Designing a nanobody against a Paenibacillus TetR family regulator

The site on this target, a TetR family C-terminal domain-containing protein from Paenibacillus, poses a problem of mixed chemistry. Its helices set aromatic and aliphatic side chains among charged ones, so a binder must cover greasy surface without burying a charge unpartnered. The structures and binding outcomes described here are all computed, and none is measured.

Target sequence: MKKLIMETLPDTDEKRAESEVWMAFTAQALTDPSLKELAHKVYGHLRYMFEHVITQLSSLGYMSGDLDIEIEIQRLYALVDGLVLHAVLNPESYPASRLEAVIDYHLRSLCPNSPDSLAK

Starting nanobody: QVQLQESGGGLVQAGGSLRLSCAASGSISSFSGMDWDRQAPGKQRELVATIFSDGGTGYADSVKGRFTISRDNAKNTVYLQMNSLKPEDTAVYYCNAIKFRGLYSPIIYWGQGTQVTVSS

Backbone model:
Amino acid sequence: MKKLIMETLPDTDEKRAESEVWMAFTAQALTDPSLKELAHKVYGHLRYMFEHVITQLSSLGYMSGDLDIEIEIQRLYALVDGLVLHAVLNPESYPASRLEAVIDYHLRSLCPNSPDSLAK
Amino acid sequence: QVQLQESGGGLVQAGGSLRLSCAASGSISSFSGMDWDRQAPGKQRELVATIFSDGGTGYADSVKGRFTISRDNAKNTVYLQMNSLKPEDTAVYYCNAIKFRGLYSPIIYWGQGTQVTVSS
Repeated sequence: MKKLIMETLPDTDEKRAESEVWMAFTAQALTDPSLKELAHKVYGHLRYMFEHVITQLSSLGYMSGDLDIEIEIQRLYALVDGLVLHAVLNPESYPASRLEAVIDYHLRSLCPNSPDSLAK
Repeated sequence: QVQLQESGGGLVQAGGSLRLSCAASGSISSFSGMDWDRQAPGKQRELVATIFSDGGTGYADSVKGRFTISRDNAKNTVYLQMNSLKPEDTAVYYCNAIKFRGLYSPIIYWGQGTQVTVSS
């Protein structure tokens, strides 16, 4: 589960450079209909990925029963988007270990009933 | 890099079933996900089903409960089992593979498509 999330994060200089290009593309897609289709394809795939992560944690009984599943899907997606933005804009503050630590902290806060090894 | 070839399309009556296959020229285990998209005449391409590297799946609401995506890593093949087909499922179905090198750094490989026609 965490592996899927970490695959999306720019934890190398190459991935950061590619994320910059893609961010510029998606900004252009807001105003260019020819680019919107590809942008929507990528967002649709990622939305299913974050839904899969949250629903799997819930179905395993790790998550608190009080959490709103749909909101937590949206919150996780927004957190990852924010991490990518920060890693691109300020890479010295967001080395790979920092990106992983933020994700670990978030997942552990959602999963009070999980084994300690969930983070990896 | 990777070439994808769809097969299994054809003409089927409403209520029938088809199984689509997508054979890859390389290892599918290296991709973040494998997707099936479809495009009906005069409509935009839409994501139908996805299978992630950890085996998790996602489906569009319009096909949930009727379609099942699966994979065979040994054969480098992804399948779409389509049951209870409706005329609205008529489209060209495209296999694609996605490799993420960062949240906004996708590489997408597309197949050529296979026609599915569901008659009433």

Numbering is sequential along each chain, with no antibody scheme. In the starting model, binder D35, D37, N96 and W110 surround target K41, while F52 in CDR2 lies against target L4, H45, Y48, M49 and H52. CDR3 reaches across to target T8, E18, W22 and V84. Each variant is made from the best design so far and compared with it, and its edits carry forward only if it improves on that design.

1. Y59S is predicted to be neutral for binding. This CDR2 tyrosine hydrogen-bonds to target Y48 through its backbone, whereas serine only grazes Y48. Neither the ring nor that bond seems to contribute much, and the starting design stays.

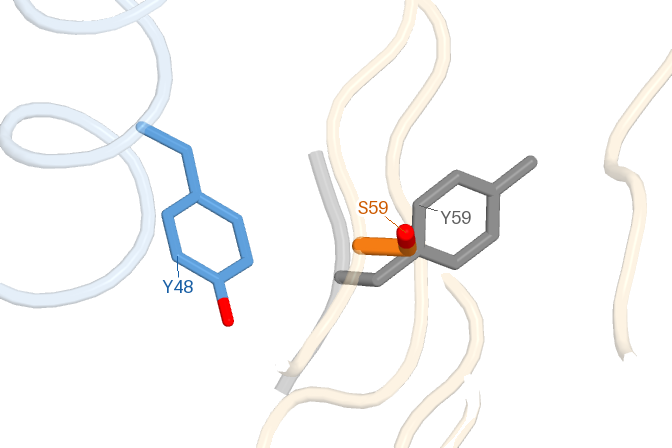
Y59S beside target Y48, with the old side chain gray, the new one orange and target residues blue. Here and below, any dashes link polar atoms that lie close in one sampled model; a bond that most other predictions lack is treated as absent in the text.

2. For D35L+G58D+Y104E, the computed call is strongly unfavorable, and the binder cannot be placed reliably. Leucine cannot reproduce the salt bridge to target K41 or the hydrogen bond to H45 made by D35 in CDR1. Glutamate replaces a CDR3 ring that lay against target W22, D81 and V84, and G58D adds charge near target Y48. Any of these could be responsible.

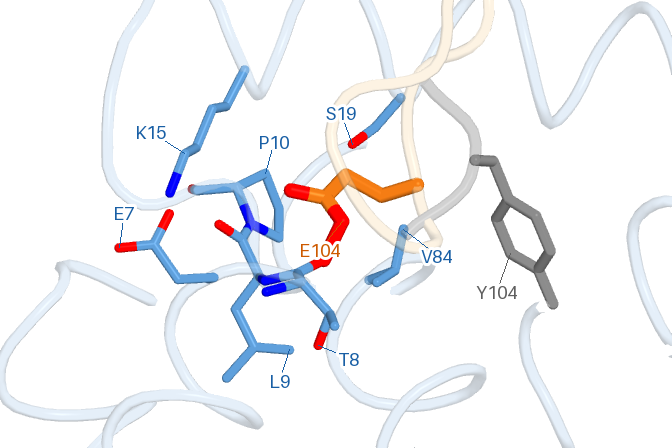
Y104E with target E7, T8, L9, P10, K15, S19 and V84.

3. Once Y59F+N96K is introduced, the nanobody becomes a weaker predicted binder, with no dependable pose. Y59F removes only a hydroxyl at a position that tolerated serine. Suspicion therefore falls on N96K in CDR3, which replaces a hydrogen-bond partner of target K41 with a like charge.

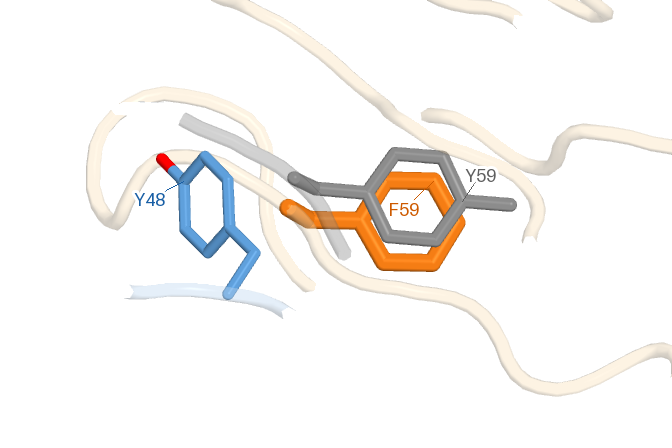
Y59F beside target Y48.

4. As a result of G33A+L103I+Y104L, predicted affinity decreases. Binder residue 33 still only brushes target H45, and I103 keeps the backbone bond to target T8 but loses V80. Binder L104 retains target W22 while giving up D81 and V84, and binder T50 loses its bond to target H45. Thinner CDR3 packing is a plausible cause, though no edit is isolated.

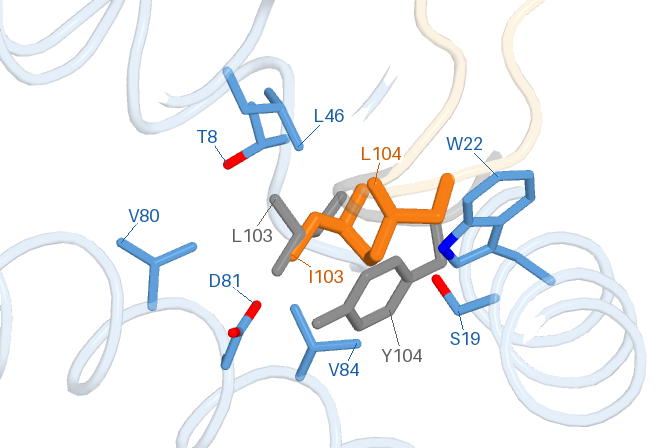
L103I+Y104L with target T8, S19, W22, L46, V80, D81 and V84.

5. Introducing G102D is expected to leave binding intact. Where the CDR3 glycine made only glancing contacts, aspartate rests on target L9 and P10 and hydrogen-bonds to S19, while binder S105 comes off target E18. The new contacts may merely repay the cost of desolvating a carboxylate, and the edit is not kept.

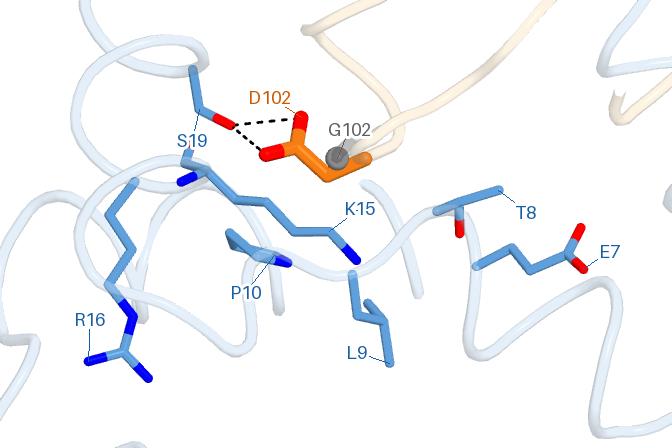
G102D with target E7, T8, L9, P10, K15, R16 and S19.

6. N96R is predicted to be strongly unfavorable for binding. Asparagine hydrogen-bonded to target K41, and with arginine no convincing complex forms. This single edit supports the suspicion about N96K: a long cation probably crowds and repels the target's lysine.

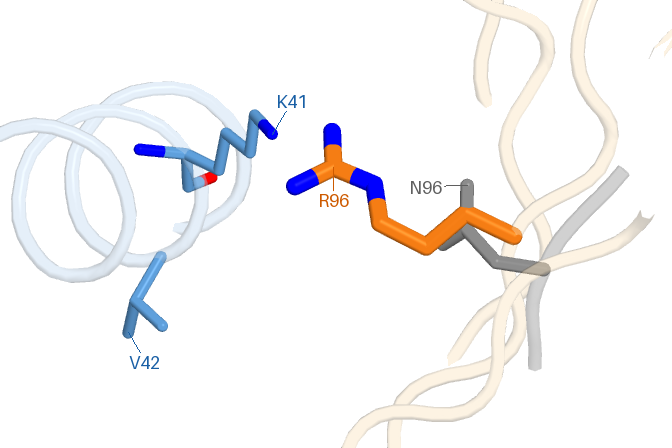
N96R with target K41 and V42.

7. For I98V, the computed call is favorable, and this becomes the best design so far. The shorter CDR3 side chain still sits on target H45. Binder I108 gains contact with target K41, while binder T50 loses its bond to target H45 and its contact with Y48. Removing a methyl group may let the surfaces settle together more comfortably.

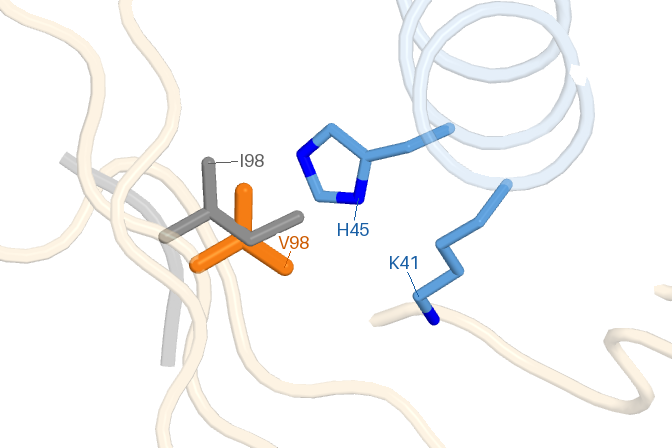
I98V with target K41 and H45.

8. Once L103P+S105G is introduced, the nanobody becomes a tighter predicted binder, and both CDR3 edits join I98V. Proline gives up leucine's backbone bond to target T8 and its packing around L46, V80 and V84, resting instead on target E18, which binder residue 105 vacates. Binder R45 gains a salt bridge to target E37, binder S53 a hydrogen bond to target E7, and binder R101 one to the target T8 backbone. A rigid proline and a flexible glycine may together favor a different loop shape.

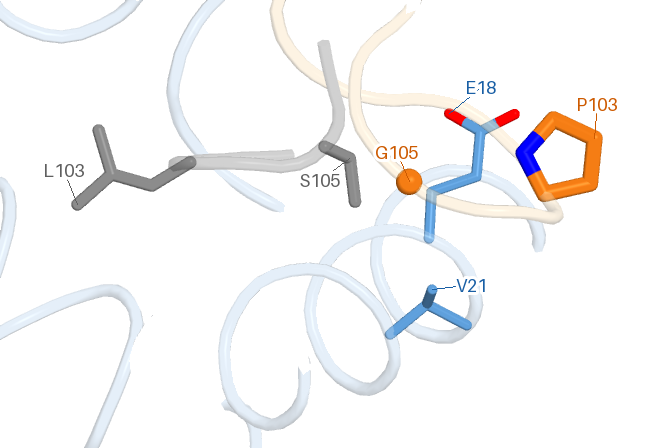
L103P+S105G with target E18 and V21, the old binder laid onto the new pose.

9. With Y59S made in this new background, predicted affinity holds. Tyrosine and serine both just skim target Y48, so there is little to lose locally. Binder R101 drops its hydrogen bond to target S19 at no evident cost, and the best design so far is unchanged.

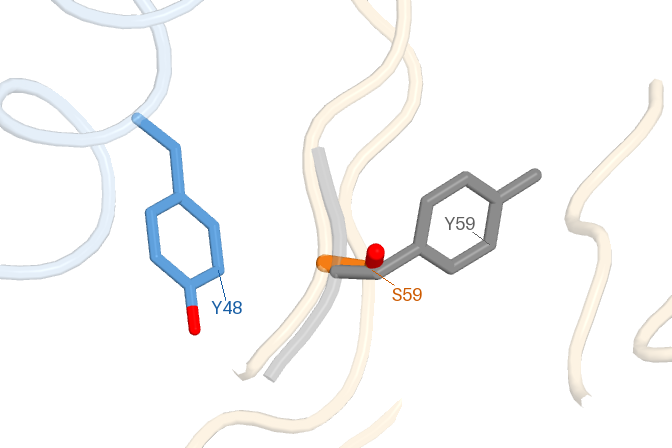
Y59S next to target Y48.

10. Introducing N96D+P106I is expected to lower binding sharply. Binder D96 makes a salt bridge with target K41, but binder D35 and D37 already offer acids there, so another may be surplus. In CDR3, proline fitted against target W22, F25, L38 and V42, whereas isoleucine reaches only V42. The salt bridge to target E37 also goes. A new ion pair evidently does not guarantee a gain.

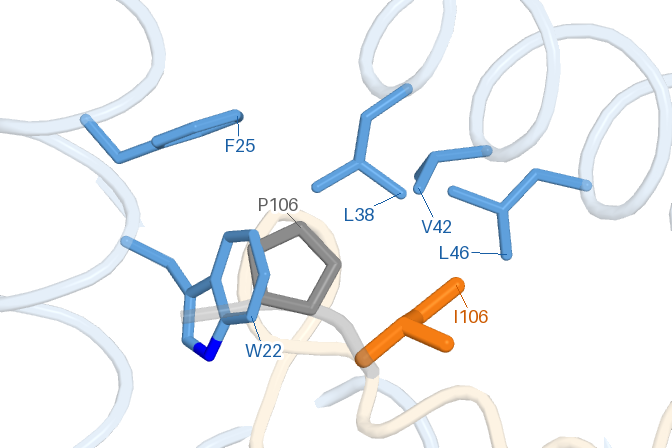
P106I with target W22, F25, L38, V42 and L46.

11. V98H+R101H is predicted to be strongly unfavorable, leaving no trustworthy pose. Binder V98 sat on target H45, where a larger polar ring may not fit. Binder R101 lay along target E18, S19 and W22 and bonded to the T8 backbone, a reach that histidine probably lacks. The effects cannot be separated.

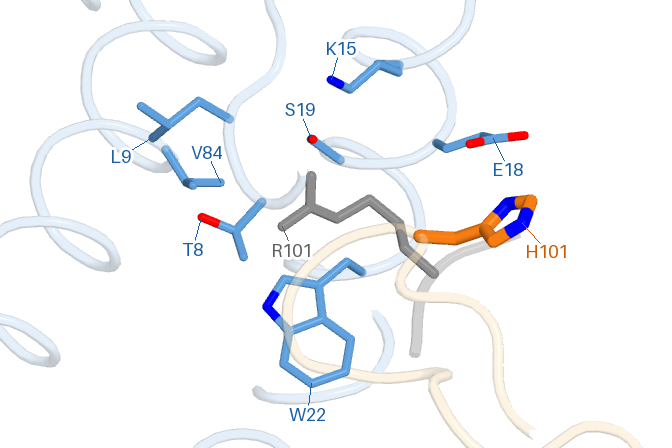
R101H laid onto the earlier design's pose, with target T8, L9, K15, E18, S19, W22 and V84.

12. For D35Y+F52K, the computed call is strongly unfavorable, and the binder's placement is again uncertain. D35Y removes the carboxylate that engaged target K41 and H45. F52K puts a charge where a ring covered target L4, H45, Y48 and M49. Each looks like a chemical mismatch, and either might suffice.

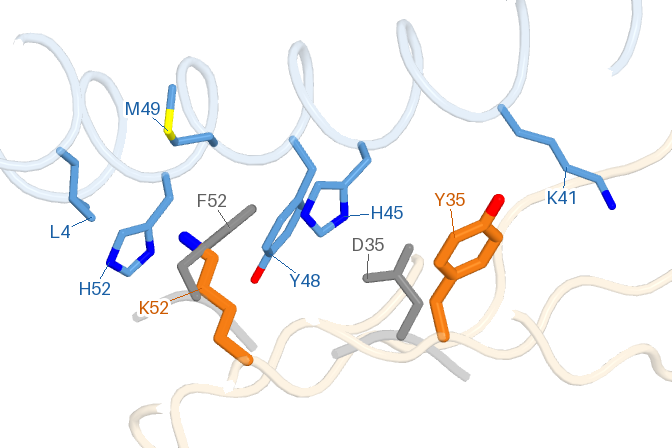
D35Y+F52K with target L4, K41, H45, Y48, M49 and H52.

13. Once F52L+V98L+K99M is introduced, the nanobody becomes a much weaker predicted binder. Binder L52 keeps target H45 and M49 and adds H52, but loses L4 and Y48. Binder L98 adds target V42, and M99 has no lasting contact where lysine grazed target E18. Lost aromatic coverage or crowding at binder position 98 could explain the drop.

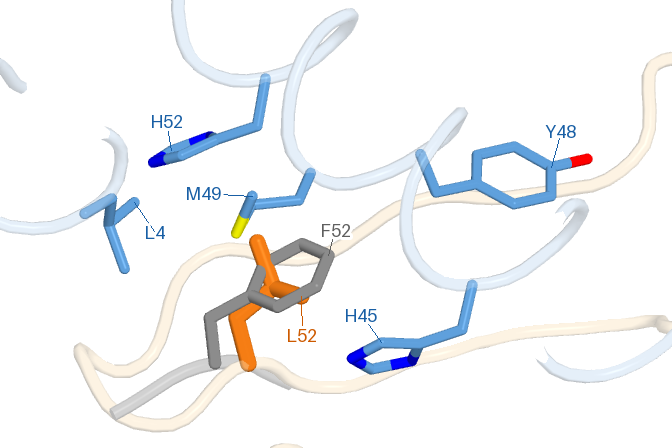
F52L with target L4, H45, Y48, M49 and H52.

14. As a result of Y59S+F100H+I107Q, predicted affinity increases, and all three edits carry forward. Binder S59 still skims target Y48. In CDR3, H100 keeps target L46 but loses T8, and residue 107 makes no persistent contact before or after. Binder R101 lets go of target E18 and S19, so the contacts do not explain the gain. Since Y59S alone was neutral, the CDR3 edits are the likelier source.

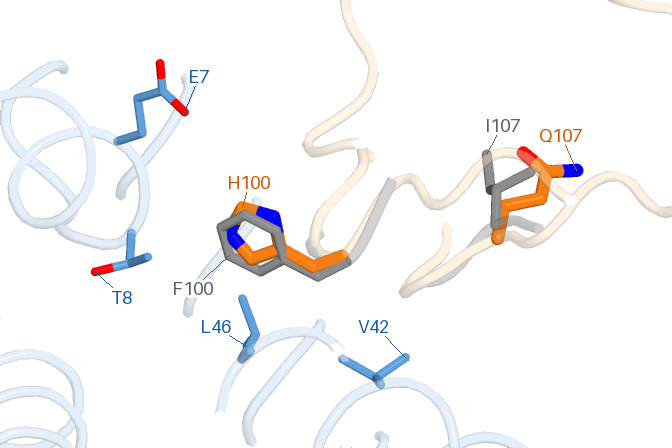
F100H+I107Q with target E7, T8, V42 and L46.

15. Introducing G56H+G102K is expected to lower binding greatly. Histidine in CDR2 lies on target L4 and H52, where glycine hardly reached H52, but binder F52 and D54 lose target L4 and binder S53 loses target E7. Binder K102, like glycine, only brushes target E18 and V21. The histidine may win its contacts by displacing its neighbors.

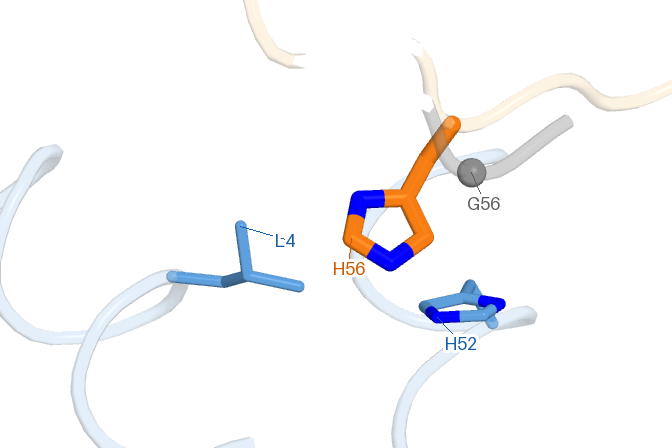
G56H with target L4 and H52.

16. G33P+G56F is predicted to be strongly unfavorable for binding. Both side chains add packing that the glycines lacked, proline on target H45 and phenylalanine on target Y48, M49 and H52. Yet binder S32 loses its hydrogen bond to target H45, and binder F52 again leaves target L4. Added bulk seems to disturb an existing fit.

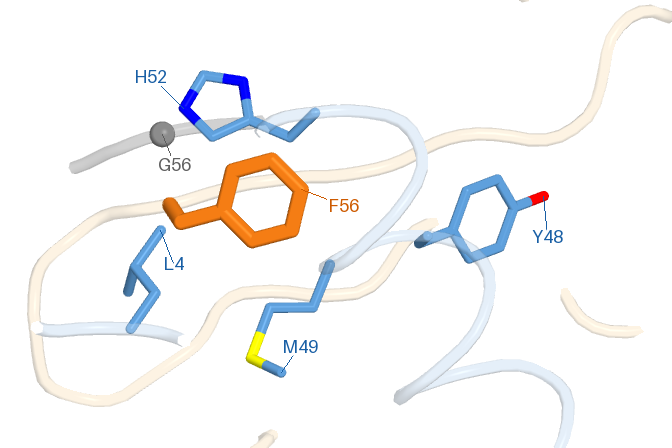
G56F with target L4, Y48, M49 and H52.

17. For G33D+R101I, the computed call is strongly unfavorable. In CDR1, D33 hydrogen-bonds to target H45 while binder S32 loses its own bond there. Binder I101 touches target E18 and S19 in place of arginine's contact with W22. Either exchange could be costly, as could another acid near binder D35.

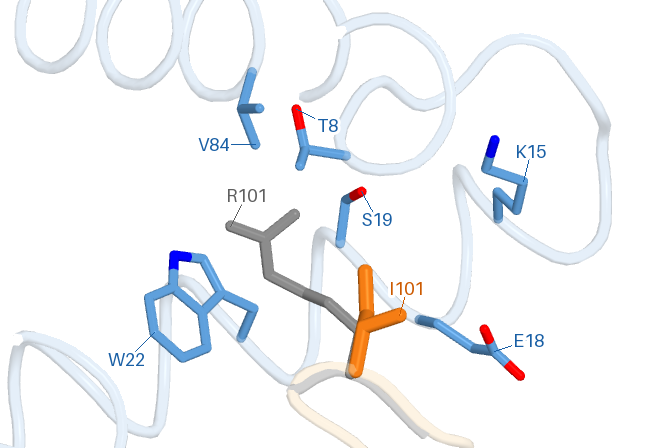
R101I with target T8, K15, E18, S19, W22 and V84.

18. Once T50S+P106I is introduced, the nanobody becomes a weaker predicted binder. Serine in CDR2 gives up threonine's packing against target Y48. Isoleucine again keeps only target V42, losing W22, F25 and L38. That repeated loss suggests the proline ring suits this patch, although P106I is never tested alone.

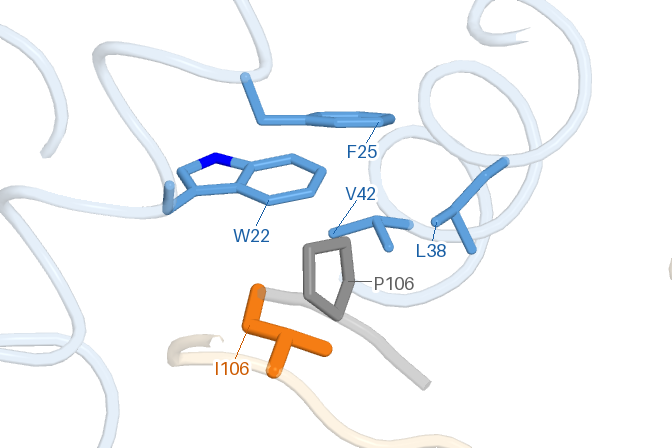
P106I with target W22, F25, L38 and V42.

The best design overall is variant 14, which carries Y59S+I98V+F100H+L103P+S105G+I107Q. It is predicted to bind far better than the starting nanobody, and its interface is modelled with confidence.

Final sequence: QVQLQESGGGLVQAGGSLRLSCAASGSISSFSGMDWDRQAPGKQRELVATIFSDGGTGSADSVKGRFTISRDNAKNTVYLQMNSLKPEDTAVYYCNAVKHRGPYGPQIYWGQGTQVTVSS

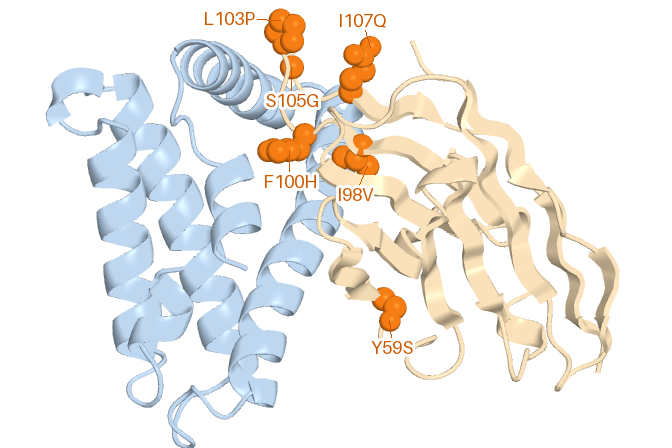
The whole final complex, with the target pale blue, the binder pale orange and side chains that differ from the start as orange spheres.

The predictions favor a binder that meets target K41 with compact polar groups: acids at binder positions 35 and 37 and a neutral asparagine at 96, flanked by I108 and W110. Target H45 takes hydrogen bonds from binder S32 and D35, with valine preferred beside it at binder position 98. The hydrophobic patches appear to want an aromatic ring at binder 52, over target L4, Y48 and M49, and proline at binder 106, against target W22, F25, L38 and V42. In CDR3, P103 and G105 are favored as a pair, with R101 lying on target W22. Framework R45 and K64 add salt bridges to target E37 and E51, while binder position 59 is tolerant.

The clearest thing to avoid is a long positive side chain at binder position 96. Combined edits also argue, less directly, against replacing binder D35, F52, R101 or P106, and against enlarging G33, G56 or V98. On this surface, the predictions favor preserving the fit around target K41, H45 and the hydrophobic patches over adding bulk to make more contacts.